# A minibinder on the helices and strand edge of a uracil-DNA glycosylase-like domain

The binder covered a surface of the Mucilaginibacter uracil-DNA glycosylase-like domain-containing protein where an exposed strand lies between two helices. One helix, near the C-terminus, offers small and aliphatic side chains, while the other presents a serine, a tyrosine and a lysine. All structures and binding effects described here were computed, and none was measured.

Target sequence: MTKKAFKPIIDSSARILILGSMPGEQSLTEQQYYANKRNAFWQIMFDVFNAGKHLTDYQDKTNLLRRNDIGLWDVFASCEREGSLDVNIRNGMVNDFETLFKTHPQIRLILFNGSTSYKSFKKQMALTSDMLYGVMPSTSPANTVAYQIKLTAWSAALKQF

Starting binder sequence: MVTEEDLKKLEKYVRELVAIQIKSPNGNGIDKEKVKFLIKEIRKLSGDSEYKEFLDEVEKRLL

Folding the sequences together gives this model.
């Protein structure tokens, strides 16, 4: 069964683009980025950009990203996947990043949410020498100690500018 | 198992490693001995579990 990823959440002013590989099962079901409540992504965004204040409404979450010049997408536009594991992605079709970068010329930093997104991206795309990027610890569920280190890494990257 | 002091060290080293990887994503012109030290200490302090994939990728790209 072919799975389809989402349109990007991004304004032309975006400075940082965050890339996962493909939405997880819960995200596909709810048609929302990072819908699994055990995923740390949104809590990290709240801690970095919203003074730790939790947002429950999805439009408020996506508006938080837009206001802070953060774009959000995935590497694959579509794929075949057995179960929910990213390691099982087969026959992936990569999103049109050439067009995205052309229409969003303010992007200077790409943050890969986990190594799978980076490895998949670099197989298909060459980055110009003036594009910065980092591979981040995956936002998958973790205990309190693990969260603090994920938050430290993501915060450092998101506040480089 | 992380003590409060070890957590502070871990946070410091993670911030340093992230800054290096972003400013020099292909490893050009970096202090490789510093990166080796940071990766080694982060593995030790974190227990090398959930962060193994992240650290392995950074090591591969920079070293």
């Amino acid at each position: 069964m072919t799975k389809k990823a989402f349109k990007p959440i991004i304004d032309s002013s975006a400075r940082i683009l965050i890339l996962g590989s493909m939405p997880g099962e819960q995200s596909l079901t709810e048609q929302q980025y990072y819908a699994n409540k055990r995923n740390a992504f949104w809590q990290i965004m709240f801690d970095v950009f919203n003074a730790g204040k939790h947002l429950t409404d999805y439009q408020d979450k996506t508006n938080l990203l837009r206001r802070n010049d953060i774009g959000l997408w995935d590497v694959f536009a579509s794929c075949e996947r057995e179960g929910s594991l990213d390691v099982n992605i087969r026959n992936g079709m990569v999103n049109d990043f050439e067009t995205l970068f052309k229409t969003h010329p303010q992007i200077r930093l790409i943050l890969f949410n986990g190594s799978t997104s980076y490895k998949s991206f670099k197989k298909q795309m060459a980055l110009t020498s003036d594009m910065l990027y980092g591979v981040m610890p995956s936002t998958s569920p973790a205990n309190t100690v693990a969260y603090q280190i994920k938050l430290t890494a993501w915060s450092a990257a998101l506040k480089q500018f | 198992m992380v003590t409060e002091e070890d957590l502070k060290k871990l946070e410091k080293y993670v911030r340093e490693l992230v800054a290096i990887q972003i400013k020099s994503p292909n490893g050009n012109g970096i202090d490789k001995e510093k990166v080796k030290f940071l990766i080694k200490e982060i593995r030790k302090l974190s227990g090398d579990s959930e962060y193994k994939e992240f650290l392995d990728e950074v090591e591969k790209r920079l070293l």

The binder has 63 residues, so every residue numbered above 100 belongs to the target. Binder helix 1 ran along I149, T152, A153, A156 and A157, and the following loop reached Y133. Binder helix 3 covered S115, Y118 and the stretch from V135 to P137. Each variant was made from, and compared with, the best design so far, called the reference.

## Helix 1 and the rim of the site

V14Y, N26Q and E57F together had a strongly negative predicted effect. In the reference, V14 rested on A153, N26 hydrogen-bonded to Y133, and E57 lay against S115, Y118 and V135. The variant had no reliable pose. A tyrosine may have been too large for the space over A153, but the three replacements could not be separated.

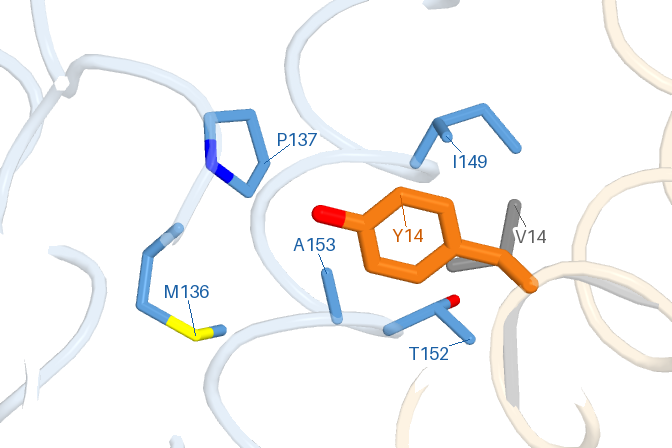
V14Y near target I149, T152 and A153, with the variant laid onto the earlier pose; in close-ups the old side chain is gray, the new one orange and target residues blue. The close-ups each come from a single predicted structure, whose polar contacts are dashed; the description keeps to bonds found in a majority of the models.

For E11V, the predicted effect was negative. Valine touched T152 just as glutamate had, so the contacts did not explain the loss. A short, branched side chain may suit this helical position less than a long polar one.

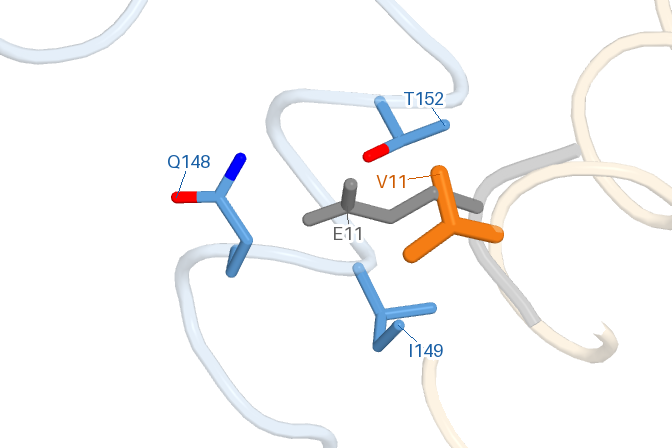
E11V beside target Q148, I149 and T152.

Combining A19R, E50G and E57F also gave a negative predicted effect. Position 19 went from grazing Q160 to grazing A156, and G50 only brushed the loop from N143 to V145, where glutamate had made no lasting contact. F57 kept the glutamate's partners and added K119. Meanwhile N26 lost its hydrogen bond to Y133 and R61 left V135, losses that could not be assigned to any one replacement.

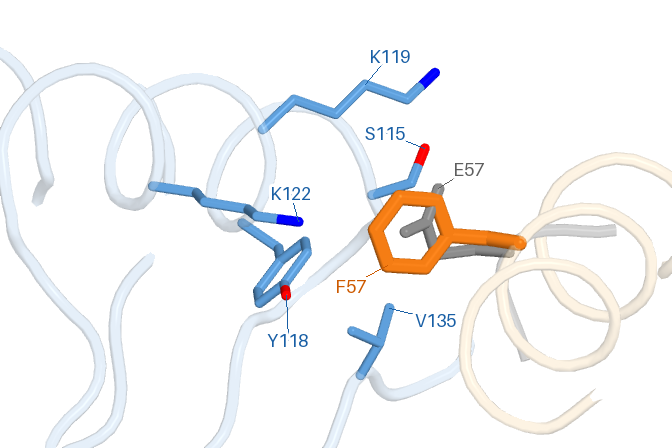
E57F with target S115, Y118, K119 and V135.

I22Y alone was strongly negative in the prediction. The isoleucine, at the end of helix 1, had fitted against L109, A157 and Q160, and with tyrosine no dependable pose emerged. This largely hydrophobic recess probably lacked room for a rigid ring and its hydroxyl.

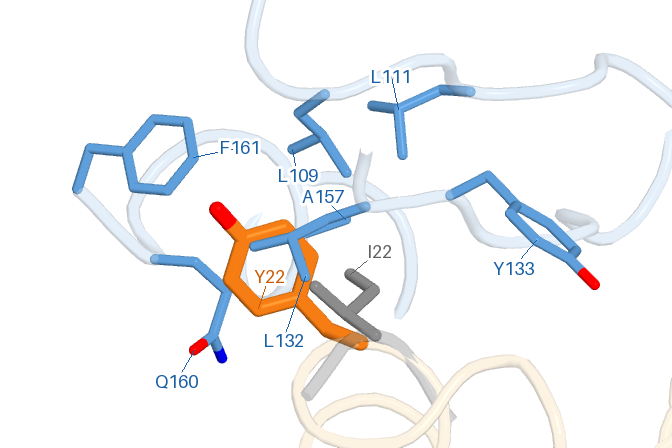
I22Y near target L109, A157 and Q160, with the variant laid onto the earlier pose.

A large negative effect was predicted for E11A with N26S and E53D. A11 still touched T152 and added I149, but S26 no longer held Y133, and D53 only grazed S115, to which E53 had hydrogen-bonded. The bond from Q21 to the V135 backbone also went, as did the packing of E57 on V135 and R61 on Y118. The shorter polar side chains may have fallen short of their partners, though none was tested alone.

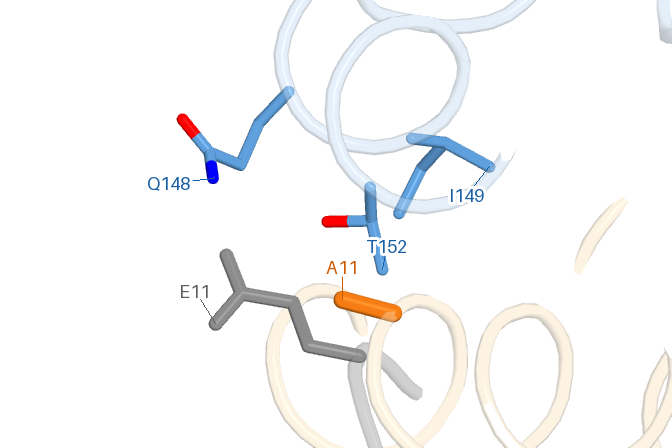
E11A beside target Q148, I149 and T152.

## Around I149 and Y118

L10Y had a positive predicted effect and became the reference. The leucine in helix 1 had packed against I149, whereas the tyrosine hardly reached it, and binder L45 made contact with I149 instead. The benefit may therefore have been indirect, through the way the binder's own side chains settled around that isoleucine.

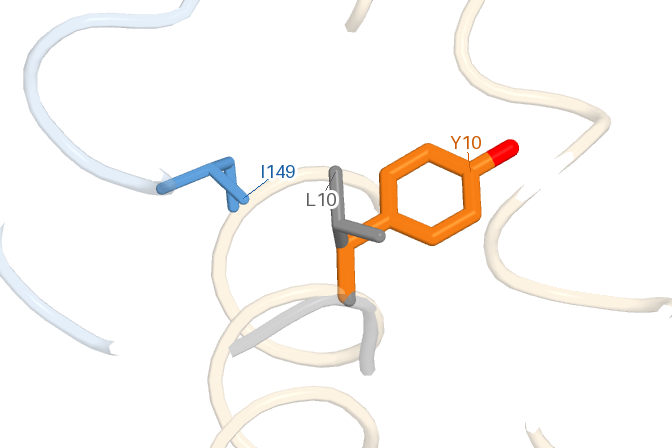
L10Y next to target I149.

With R61Y, the predicted effect was strongly negative. The arginine in helix 3 had spanned Y118, Y133 and V135, and the new ring kept only the tyrosines. E57 left Y118 and V135 and formed a salt bridge with K119, while L45 lost I149. Y10 gained packing on I149 and E11 a hydrogen bond to Q148, without making up the difference. Arginine's long, flexible chain seemed better able to seat helix 3 against the strand.

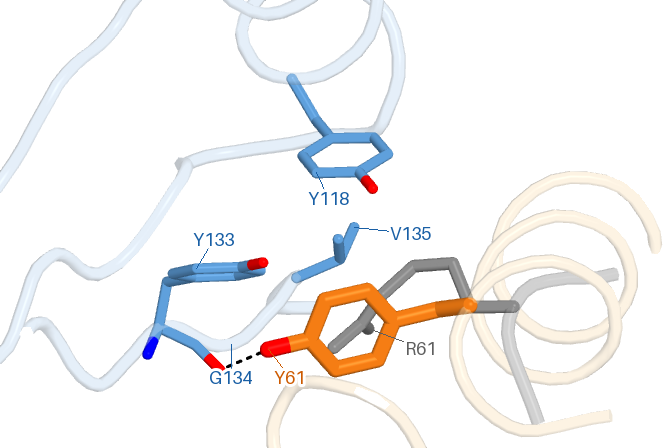
R61Y with target Y118, Y133 and V135.

E57F on its own gave a negative predicted effect. Phenylalanine again retained S115, Y118 and V135 and added K119. Q21 gained packing on V135 and I22 on L132, but R61 lost Y133. The ring may have disturbed the neighbouring arginine, or simply been a poor match for a partly polar patch.

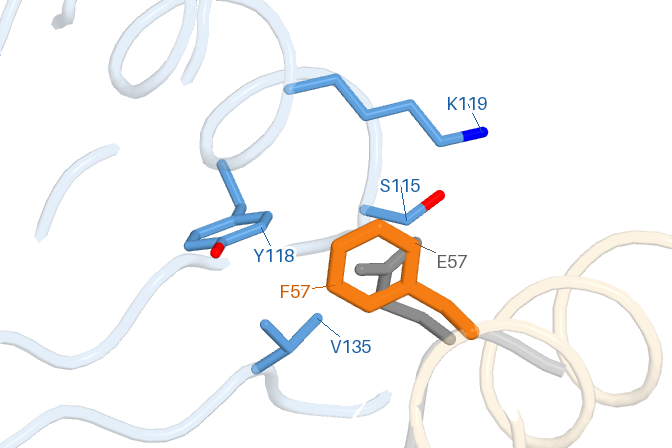
E57F against target S115, Y118, K119 and V135.

The predicted effect of E11K was positive, and the lysine was carried forward. It kept the contact with T152 and added a hydrogen bond to Q148, while binder Y51 gained packing and a backbone hydrogen bond at A146. Unlike valine, lysine can lay a hydrocarbon stem on the threonine and still reach a polar partner, which may have helped.

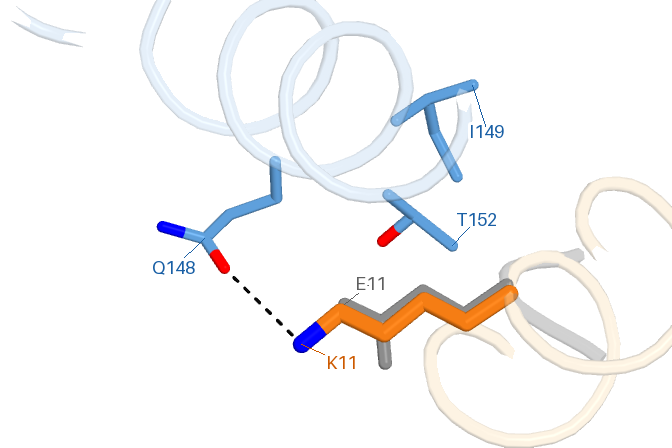
E11K beside target Q148, I149 and T152.

## The strand edge and its neighbours

Q21E produced a large negative predicted effect. Glutamate preserved both the packing on G134 and the hydrogen bond to the V135 backbone, so local contacts offered no explanation. Further away, Y51 lost its hold on A146 and R61 lost V135. A charge beside the strand may have unsettled this particular arrangement.

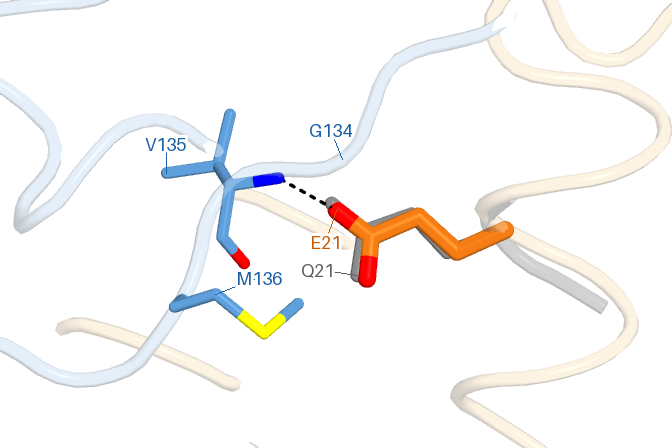
Q21E at target G134, V135 and M136.

E57Q was neutral in the prediction, and the reference stayed unchanged. Glutamine lay against S115, Y118 and V135, as glutamate had. Taken with E57F, this suggested that shape and polarity mattered more here than negative charge.

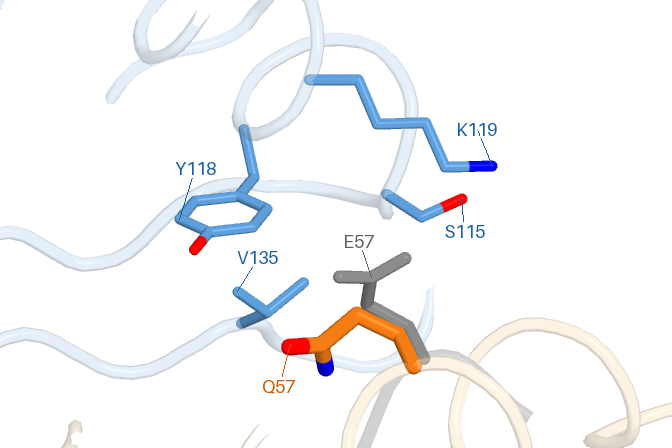
E57Q with target S115, Y118, K119 and V135.

N26R had no appreciable predicted effect and was not kept. This loop residue exchanged its hydrogen bond to Y133 for one to the backbone of T128, and V14 lost a contact with T152. The rim apparently accepted a different polar partnership.

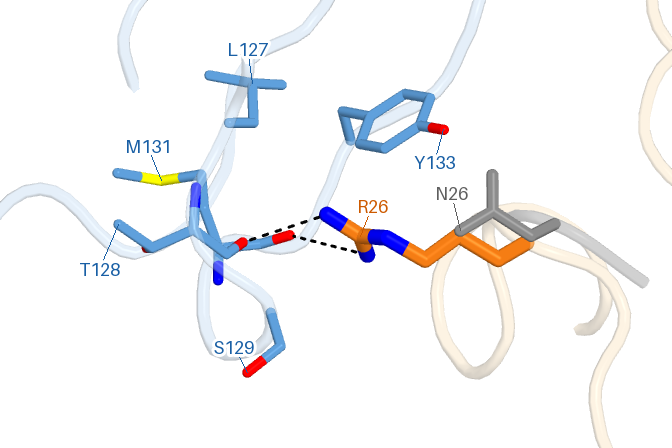
N26R near target T128 and Y133.

For V18M, E57P and R61V together, the predicted effect was strongly negative. M18 retained A153 and A156 but lost A157, P57 lost Y118, and V61 lost V135. E53 no longer hydrogen-bonded to S115 and Y51 left A146, although the P25 backbone gained a bond to Y133. Proline inside helix 3 was a plausible cause, since it cannot donate the helical backbone hydrogen bond, but its share was not isolated.

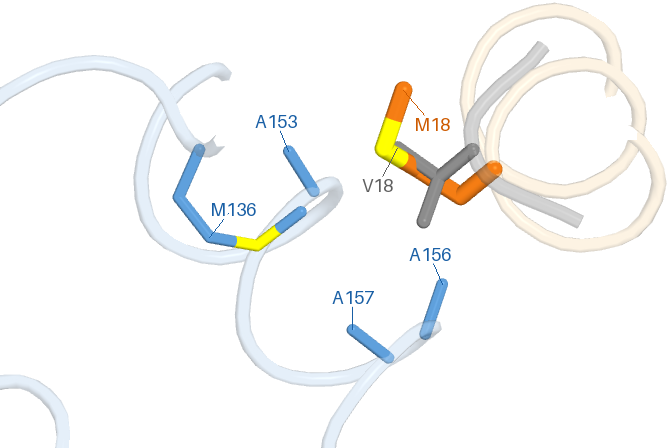
V18M over target A153, A156 and A157.

## The P137 region and the flanking helices

Y51L was essentially neutral in the prediction and was not adopted at this point. Tyrosine, in the loop before helix 3, had touched A146 and I149 and hydrogen-bonded to the A146 backbone. Leucine settled among P137, V145 and I149, while E50 took over the backbone bond and packed on V145. L7 lost I149, and K11 lost its bond to Q148. The gains and losses seemed to balance.

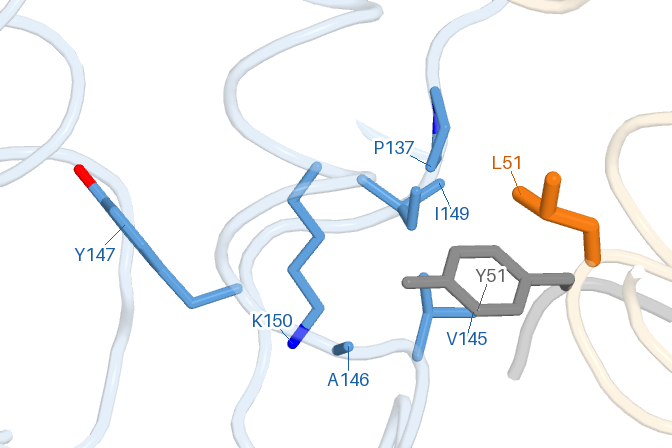
Y51L among target P137, V145, A146 and I149.

R61N had a negative predicted effect. Asparagine packed on Y118 and hydrogen-bonded to it, but reached neither Y133 nor V135. Y51 traded A146 for V145, and E57 gained K119. As with tyrosine at this position, the replacement did not reproduce arginine's span, and a new hydrogen bond seemed insufficient compensation.

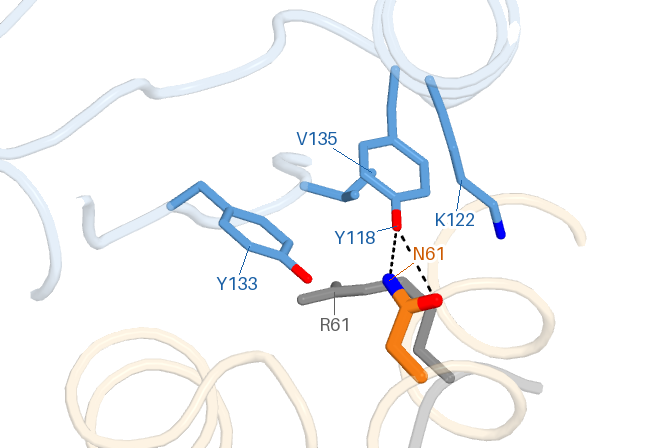
R61N with target Y118, Y133 and V135.

L7F, I22V and Y51L together had a positive predicted effect, and all were carried forward. F7 kept I149 and extended to Q148. The smaller V22 retained L109 and A157 while giving up L132. L51 again sat among P137, V145 and I149, with E50 on V145. K11 lost its bond to Q148 and R61 left V135, so neither contact was indispensable. Since Y51L alone had been neutral, the gain probably involved one or both of the other replacements, or their combination with it.

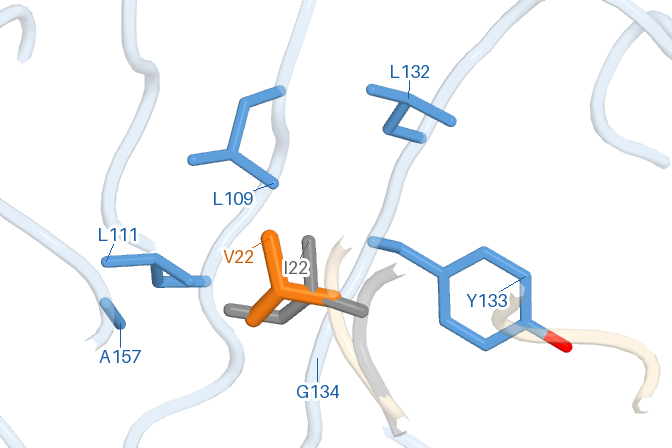
I22V near target L109, L132 and A157.

On this new reference, Q21E had little or no predicted effect and was not retained. Glutamate kept G134 and the bond to the V135 backbone, and added packing on V135. Its earlier penalty thus depended on the surrounding sequence. The Y51 contacts it had disrupted were now absent anyway, which may account for the difference.

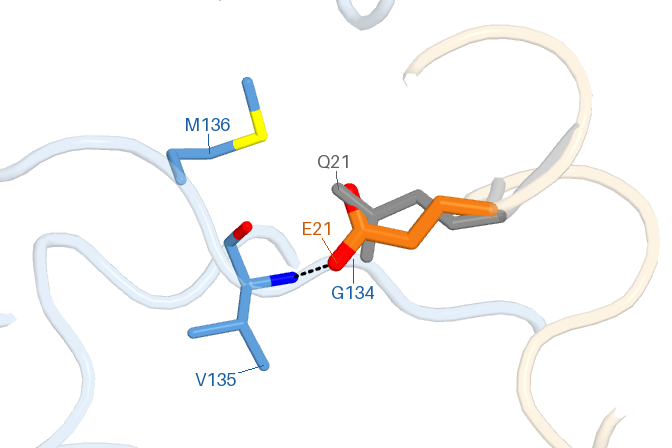
Q21E at target G134, V135 and M136.

The predicted effect of R15L, L51F and F54Q was strongly negative, and the pose shifted. Position 15 moved from T152 to A156, and F51 exchanged V145 for A153. F54 had covered V135, M136 and P137, whereas Q54 touched only V135, hydrogen-bonding to its backbone. V14 and V18 both left A153, and V18 traded A157 for Q160, while Y10 gained T152 and a bond to the I149 backbone. Losing the central ring while enlarging position 51 may have displaced helix 1, though the replacements were not tested separately.

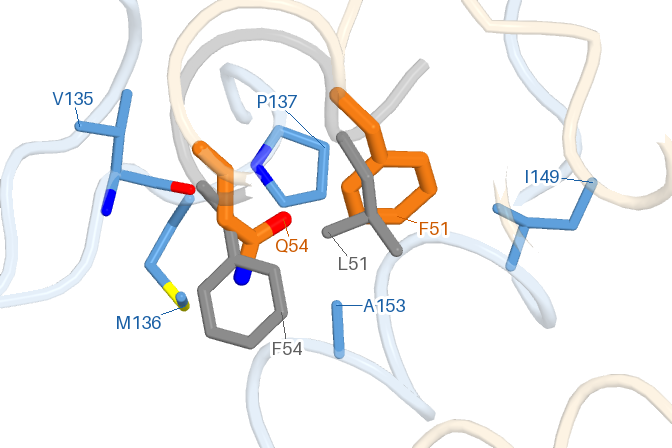
L51F and F54Q near target V135, M136, P137, I149 and A153, with the old binder laid onto the new pose.

## The interface as a whole

The best design carried L7F, L10Y, E11K, I22V and Y51L. Its predicted effect relative to the start was strongly positive, and its interface was modelled with confidence.

Final binder sequence: MVTEEDFKKYKKYVRELVAIQVKSPNGNGIDKEKVKFLIKEIRKLSGDSELKEFLDEVEKRLL

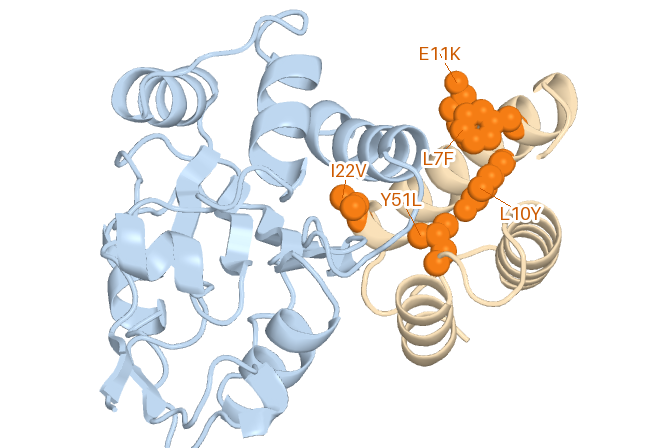
The final complex, with the target pale blue, the binder pale orange and side chains that differ from the start as orange spheres.

The predictions favored compact aliphatic side chains along the target's C-terminal helix: V14 and V18 over A153, and valine or isoleucine at 22 against L109 and A157. Around I149 there was room for aromatics at 7 and 10, with leucine or tyrosine at 51. Lysine was preferred at 11, although it made no steady target contact in the final model.

Along the strand, the favored design kept Q21 bonded to the V135 backbone and F54 over V135, M136 and P137. At the rim, the predictions supported asparagine or arginine at 26, glutamate or glutamine at 57, and arginine at 61 across Y118 and Y133, with E53 retained against S115.

They argued against rings at 22, 57 and 61, valine at 11 and asparagine at 61, and glutamate at 21 was at best neutral. Bulk at 14 or 18, shorter side chains at 26 and 53, proline in helix 3 and removal of F54 were disfavored only in combinations, so those cautions are less certain.